# A helical minibinder against a bacterial RNA-binding protein

The starting design was an 89-residue minibinder that rested three helices against a bacterial RNA-binding protein, given here as a sequence that may represent a single domain.

Target: MAVKEVLKGVIKPGDWQGLEQRQRIRAVWEAVLPKSLLSQTRLVDLRHKELWVEVSASPWVQELQFMKPAILQELEKALGAGVVRDLRFQVAEGF

Starting design: SNLLSEKEKRALLLAVGNKNEKILEKFIKKYSLKELIKAIDEYIDSRVRRMMKSESEERIEKMKKLMKKAVRKQFEKLRKKIIKKLKNQ

Predicted structure:
Amino acid sequence: MAVKEVLKGVIKPGDWQGLEQRQRIRAVWEAVLPKSLLSQTRLVDLRHKELWVEVSASPWVQELQFMKPAILQELEKALGAGVVRDLRFQVAEGF
Amino acid sequence: SNLLSEKEKRALLLAVGNKNEKILEKFIKKYSLKELIKAIDEYIDSRVRRMMKSESEERIEKMKKLMKKAVRKQFEKLRKKIIKKLKNQ
């Protein structure tokens, strides 16, 4: 019995390492965020220990900023210290 | 009721989240630790309920606890650093 969960996609340059790390970060993201925010975000890249997140509109960025300490704490629990140091938010199209 | 206004509570939470020591130092000098913790808790309770009004009470309470734990931990870490710096001046 094998769980083959290989998610293929475009991986941008940076510290975004390996499919398994991306999946683990995604799992934390889905577990922590309120449902209304989850659909308004897209994980882009992990660069220089900063997780880049595209957001559909600026009001959602404000809500994510308040949640940042909680998100970083859960990421640290899942990945260990020093893997994700900060979150960066950028408004983008295509949601 | 709390001594901090809603605008001040919002600024405090943003300073903690962004690790803005300069702004946070101003709060630490103006308000007691007890007042700051109360302000953090009250703002989180209100903000989480508003943000998650369509979610179950169980999820709302879990998020309140998670946010308070994370924000308080980061606040205390930053506060210790700031107080140490102030004692060395």
């Amino acid at each position: 019995m094998a769980v083959k969960e290989v998610l293929k996609g475009v991986i941008k340059p940076g510290d975004w390492q390996g499919l398994e790390q991306r999946q683990r970060i995604r799992a934390v993201w889905e577990a922590v965020l309120p449902k209304s925010l989850l659909s308004q975000t897209r994980l882009v890249d992990l660069r220089h220990k900063e997780l880049w997140v595209e957001v559909s509109a600026s009001p959602w960025v404000q809500e994510l900023q308040f949640m940042k300490p909680a998100i970083l704490q859960e990421l640290e629990k899942a990945l260990g210290a020093g893997v994700v140091r900060d979150l960066r938010f950028q408004v983008a199209e295509g949601f | 009721s709390n001594l901090l206004s809603e605008k001040e509570k919002r600024a405090l939470l943003l300073a903690v989240g962004n690790k803005n020591e300069k702004i946070l130092e101003k709060f630490i000098k103006k308000y007691s630790l007890k007042e700051l913790i109360k302000a953090i808790d009250e703002y989180i309770d209100s903000r989480v309920r508003r943000m998650m009004k369509s979610e179950s009470e169980e999820r709302i309470e879990k998020m309140k606890k998670l946010m308070k734990k994370a924000v308080r931990k980061q606040f205390e870490k930053l506060r210790k650093k700031i107080i140490k710096k102030l004692k060395n001046q």

Binder residues Leu13 (helix 1), Tyr43 and Arg47 (helix 3) and Met67 (helix 4) surrounded the target's Phe66. The binder's Met51 and Met52 lay against target Pro34, and its Glu55 and Arg59 hydrogen-bonded to the nearby target backbone. Helix 4 continued across target Pro69, Ala70, Gln73 and Glu74.

All structures and mutation effects were computed rather than measured. Each candidate was made from, and compared with, the baseline, the best design up to that point. Residues below belong to the binder unless assigned to the target.

## The helical face around target Phe66 and Ala70

Binding after Arg10 to Lys and Arg47 to Gln was predicted to be much weaker. Arg10 had only grazed target Gln62, whereas Arg47 had lain against target Phe66. Glutamine may cover that ring less well, but no reliable pose emerged to show it.

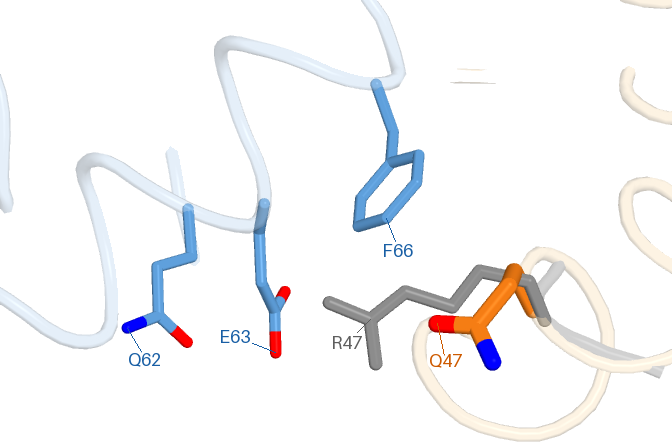
Arg47 to Gln, overlaid on the earlier pose near target Gln62, Glu63 and Phe66, with the old side chain gray, the new one orange and target residues blue. Only one of the repeated predictions is pictured each time, with dashes for its possible hydrogen bonds; the text follows the consensus of the predictions, so the two can differ.

When Asn18 to Asp, Leu66 to Lys and Ala70 to Tyr were introduced, predicted affinity fell sharply. Asn18 had been peripheral, but Leu66 and Ala70 had both met the target's helix around its own Ala70. Added charge or bulk plausibly disturbed this close fit, although the candidate could not be placed with confidence.

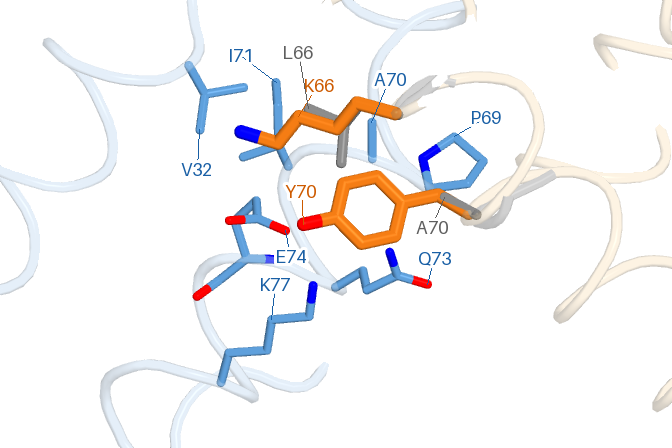
Ala70 to Tyr and Leu66 to Lys, overlaid on the earlier pose near target Pro69, Ala70, Gln73 and Glu74.

Incorporating Gly17 to Ala and Met63 to Trp was predicted to reduce affinity greatly. Ala17 packed against target Pro69. Trp63 kept methionine's contact with target Met67, reached target Val32, Pro34 and Ala70, and hydrogen-bonded to the target's Val32 backbone. These added contacts did not explain the loss.

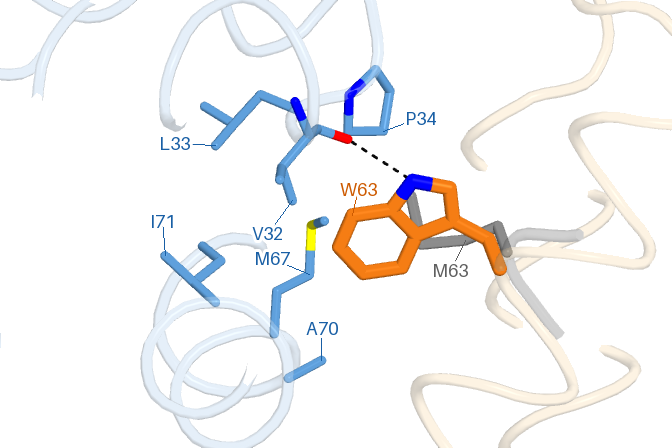
Met63 to Trp beside target Val32, Pro34, Met67 and Ala70.

Modelled binding after Arg47 to Gln, Glu55 to Gln and Lys73 to Ala was far weaker. Gln47 still met target Phe66, and Lys73 had contributed little contact. Gln55, in the loop between helices 3 and 4, lost the hydrogen bond to the target's Lys35 backbone. New contacts from helix 1 apparently did not compensate.

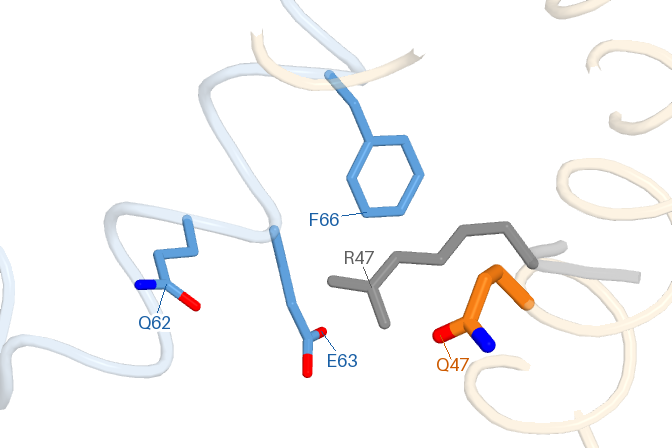
Arg47 to Gln beside target Gln62, Glu63 and Phe66.

With Met67 to Arg, Ala70 to Leu and Gln74 to Asp in helix 4, predicted affinity dropped steeply, and no dependable pose remained. Gln74 had merely brushed target Pro69, but Met67 had rested on target Phe66, Met67 and Ala70. A charge on that nonpolar surface, or crowding at position 70, could have been responsible.

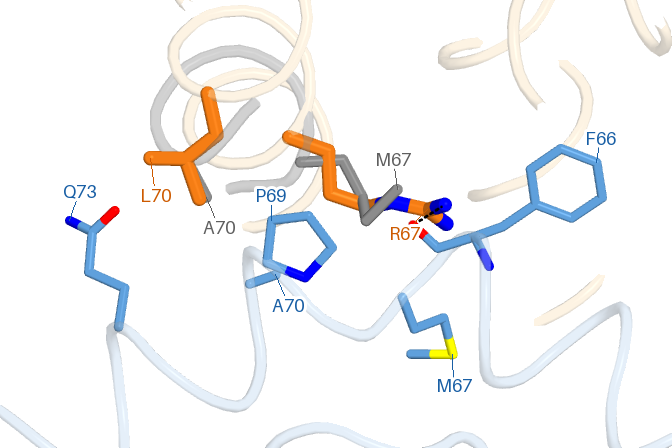
Met67 to Arg and Ala70 to Leu near target Phe66, Met67, Pro69, Ala70 and Gln73.

Incorporating Leu14 to Lys and Tyr43 to Gly left expected affinity about the same. Neither new residue held a steady target contact, and the packing of Tyr43 and Leu13 on target Phe66 disappeared, while Arg47 gained a hydrogen bond to the target's Gln62 backbone. This edge of the interface seemed tolerant.

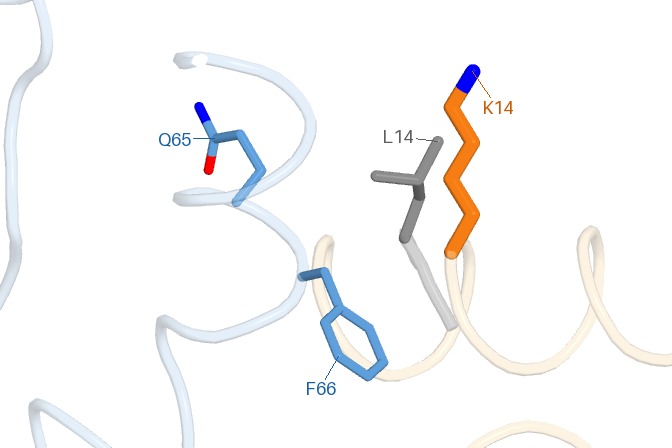
Leu14 to Lys beside target Gln65 and Phe66.

Binding after Arg10 to Val and Met51 to Gln was predicted to be far weaker. The pose became uncertain. Unlike the marginal Arg10, Met51 had spanned target Pro34, Glu63 and Met67, so placing a polar amide in this largely nonpolar site was the likelier cause.

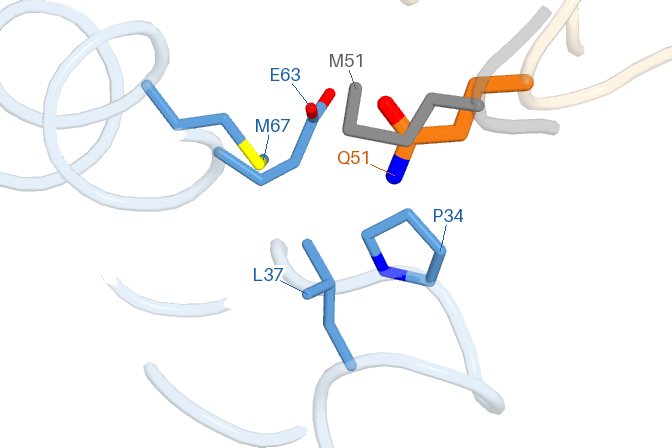
Met51 to Gln near target Pro34, Leu37, Glu63 and Met67.

When Arg10 to His and Leu14 to Glu were placed in helix 1, predicted affinity roughly held. Both positions gave up only faint contacts. Leu13 again left target Phe66 as Arg47 bonded to the target's Gln62 backbone, suggesting that little depended on this helix.

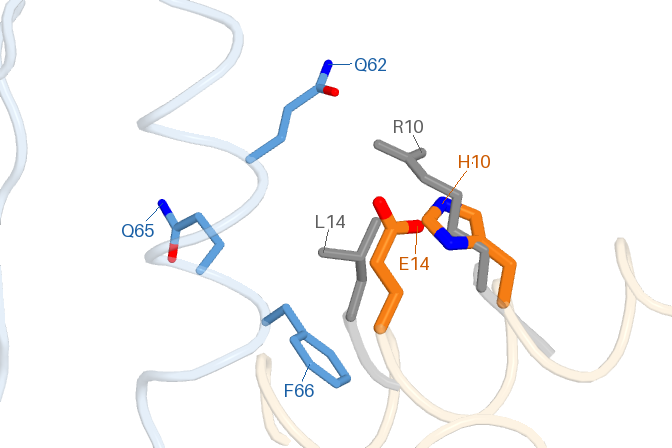
Leu14 to Glu and Arg10 to His near target Gln62, Gln65 and Phe66.

Incorporating Leu14 to Glu, Arg47 to Val and Leu66 to Thr was predicted to reduce affinity severely. No convincing pose was found. Glu14 had just been tolerated, which pointed to the other mutations: short, branched side chains might not reach target Phe66 from position 47, or target Ala70 and Glu74 from position 66.

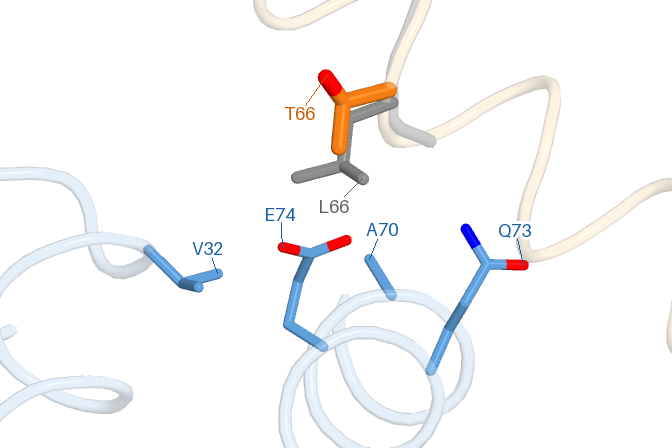
Leu66 to Thr, overlaid on the earlier pose near target Val32, Ala70, Gln73 and Glu74.

## The target's Pro34 loop and its surroundings

Binding after Leu14 to Ile and Met52 to Phe was predicted to be stronger, and this candidate became the baseline. Ile14 made no steady contact. Where Met52 had reached only target Pro34, Phe52 also covered target Leu33 and Met67, so the ring probably filled the space between loop and helix better. Met63 left target Met67 and now lay against target Val32.

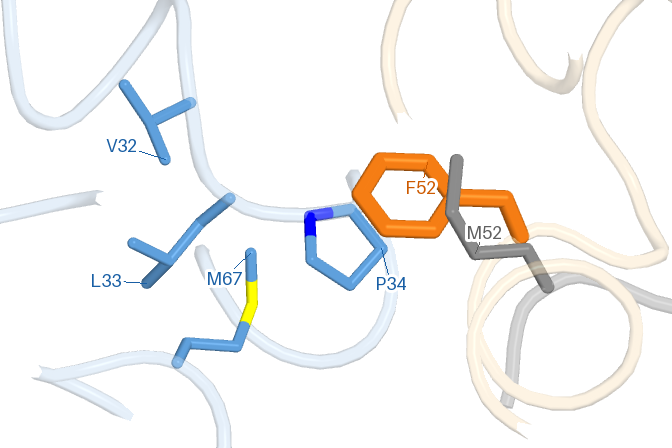
Met52 to Phe beside target Val32, Leu33, Pro34 and Met67.

When Met51 to Ala and Ala70 to Pro were introduced, predicted affinity fell. Ala51 kept target Pro34 but no longer reached target Phe66 or Met67. Pro70 retained alanine's contacts, though proline can strain a helix, and both Tyr43 and Leu66 lost packing. Either mutation could have contributed.

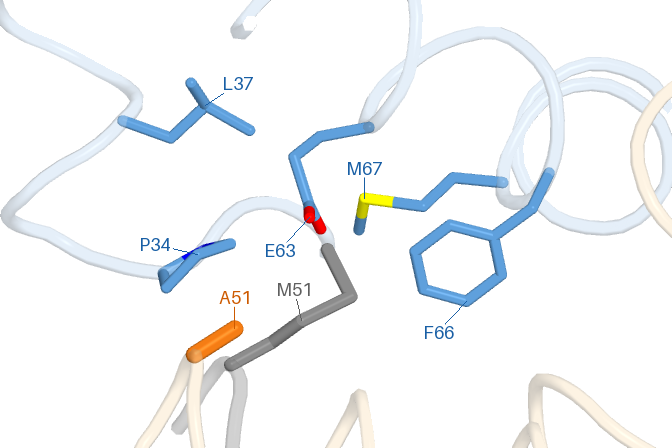
Met51 to Ala near target Pro34, Leu37, Glu63, Phe66 and Met67.

Incorporating Gly17 to Ala, Arg47 to Glu and Phe52 to Met was predicted to lower affinity greatly, leaving no trustworthy pose. Gly17 had barely met the target. Arg47, however, formed a salt bridge with target Glu63 in this baseline, and glutamate would be expected to repel that partner. The broad Phe52 ring was also removed.

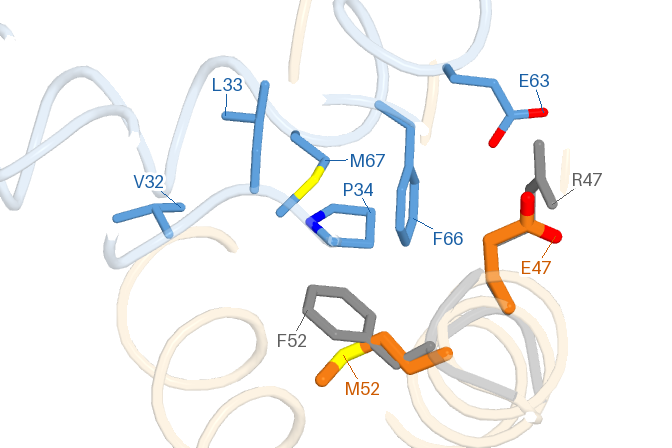
Phe52 to Met and Arg47 to Glu, overlaid on the earlier pose near target Leu33, Pro34, Glu63, Phe66 and Met67.

Computed binding after Met51 to Arg and Glu55 to Lys was much weaker. The binder adopted a different pose, with Arg51 against target Val10 and Lys55 without a steady partner. The original site presumably accommodated a charge at position 51 poorly, and the bond to the target's Lys35 backbone was also gone.

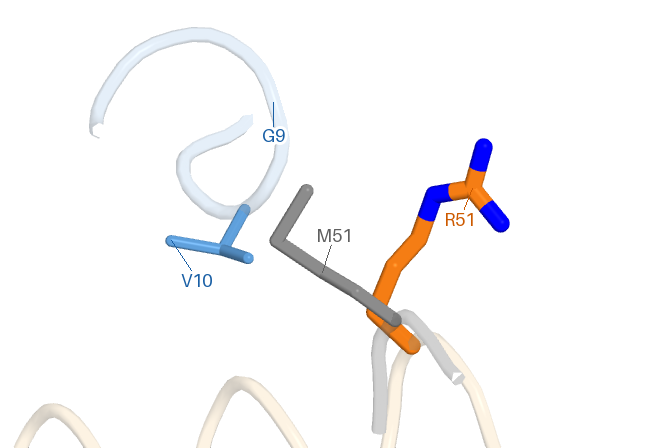
Met51 to Arg near target Gly9 and Val10, with the old binder overlaid on the new pose.

With Phe52 to Met and Met63 to Gln, predicted affinity declined. Met52 again touched only target Pro34, and Gln63 exchanged packing on target Val32 for a hydrogen bond to its backbone. Met51 lost target Phe66 and Met67, and Arg59 lost its bond to the target's Leu33 backbone. New polar contacts seemed a poor substitute for nonpolar coverage.

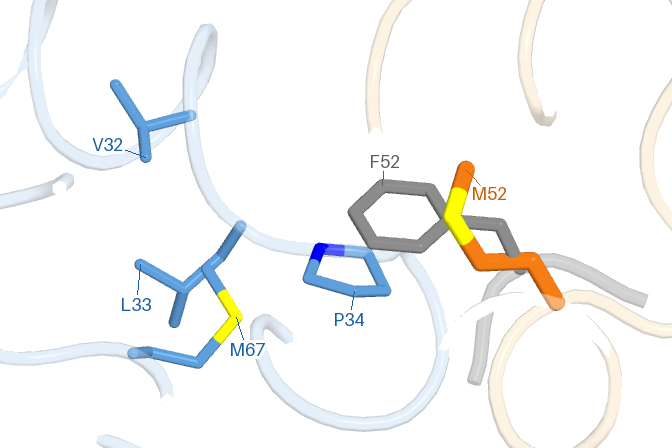
Phe52 to Met beside target Val32, Leu33, Pro34 and Met67.

## Helices 3 and 4 and their connecting loop

Incorporating Ser46 to Lys and Val71 to Asn was predicted to raise affinity, and both were carried forward. Position 46 made no steady target contact before or after, Asn71 met target Pro69 as valine had, and Met67 lost target Ala70. The contacts offered no clear explanation.

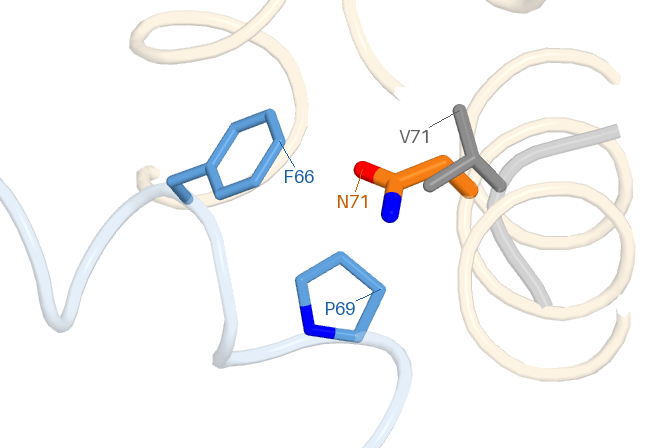
Val71 to Asn beside target Phe66 and Pro69.

Binding after Met51 to Asn and Met63 to Leu was predicted to be far weaker, with no reliable pose. Leucine preserved the nonpolar character of the side chain facing target Val32. Asparagine was the more suspect, being short and polar where methionine had bridged target Pro34, Phe66 and Met67.

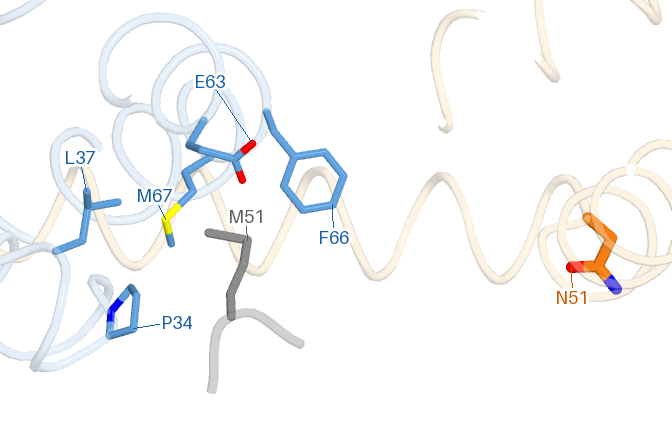
Met51 to Asn, overlaid on the earlier pose near target Pro34, Leu37, Glu63, Phe66 and Met67.

When Glu55 to Arg, Arg59 to Phe and Lys73 to Phe were introduced, predicted affinity fell. Position 73 remained marginal. The other mutations removed hydrogen bonds to the target backbone at Lys35, Ala31 and Leu33, and Phe52 lost target Met67. Contacts gained around helix 1, including a salt bridge from Lys19 to target Asp86, apparently could not replace them.

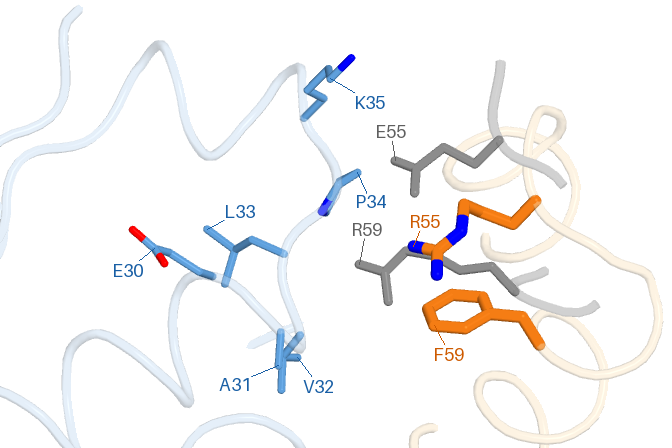
Arg59 to Phe and Glu55 to Arg beside target Ala31, Leu33, Pro34 and Lys35.

Incorporating Arg47 to Trp, Ser54 to Asn and Met63 to Ile was predicted to increase affinity, and all three were kept. Trp47 replaced the salt bridge to target Glu63 with a hydrogen bond and packed on target Glu63, Phe66 and Met67, while Arg50 took over the salt bridge. Position 54 still had no steady partner, and Ile63 kept target Val32. Met51 shifted from target Met67 toward Leu37. The broad indole was a plausible source of the gain, although it was never tested alone.

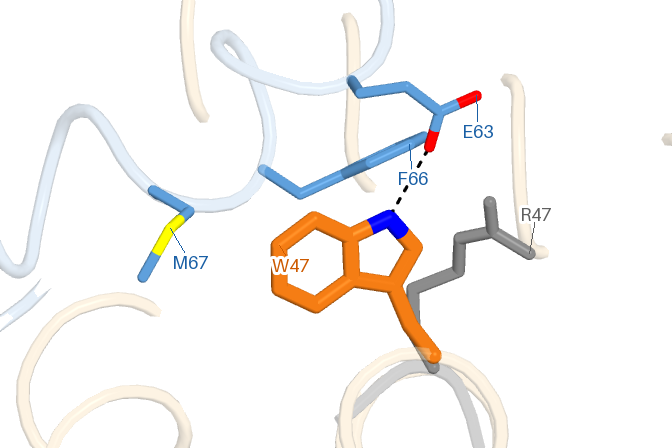
Arg47 to Trp beside target Glu63, Phe66 and Met67.

## The resulting interface

This last candidate was the best overall, with a confidently modelled interface and far stronger predicted binding than the starting design. It carried Ile14, Lys46, Trp47, Phe52, Asn54, Ile63 and Asn71.

Final design: SNLLSEKEKRALLIAVGNKNEKILEKFIKKYSLKELIKAIDEYIDKWVRRMFKNESEERIEKIKKLMKKANRKQFEKLRKKIIKKLKNQ

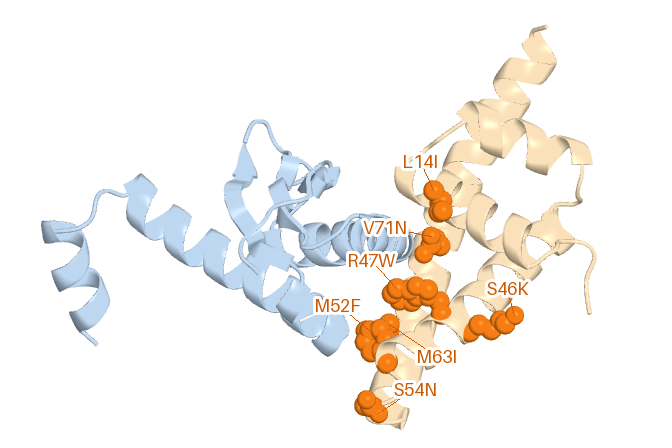
The final complex, with the target pale blue, the binder pale orange and side chains that differ from the start as orange spheres.

Because mutations always came in groups, individual preferences remained inferences. The predictions favored broad nonpolar coverage of target Pro34, Phe66 and Met67, supplied by Trp47, Met51, Phe52 and the binder's Met67. Along helix 4 they favored Ile63 and Leu66 against target Val32, a small Ala70, and Asn71, which in the final model hydrogen-bonded to the target's Phe66 backbone. Around this core they favored Glu55 and Arg59 bonding to the target's loop backbone, and arginines at 10 and 50 pairing with target Glu63.

Positions 10, 14 and 43 appeared comparatively tolerant. The predictions argued against short or polar residues at 51, glutamine, valine or glutamate at 47, charge at 66 or 67, tryptophan at 63, larger side chains at 70, and loss of the hydrogen bonds to the target's loop.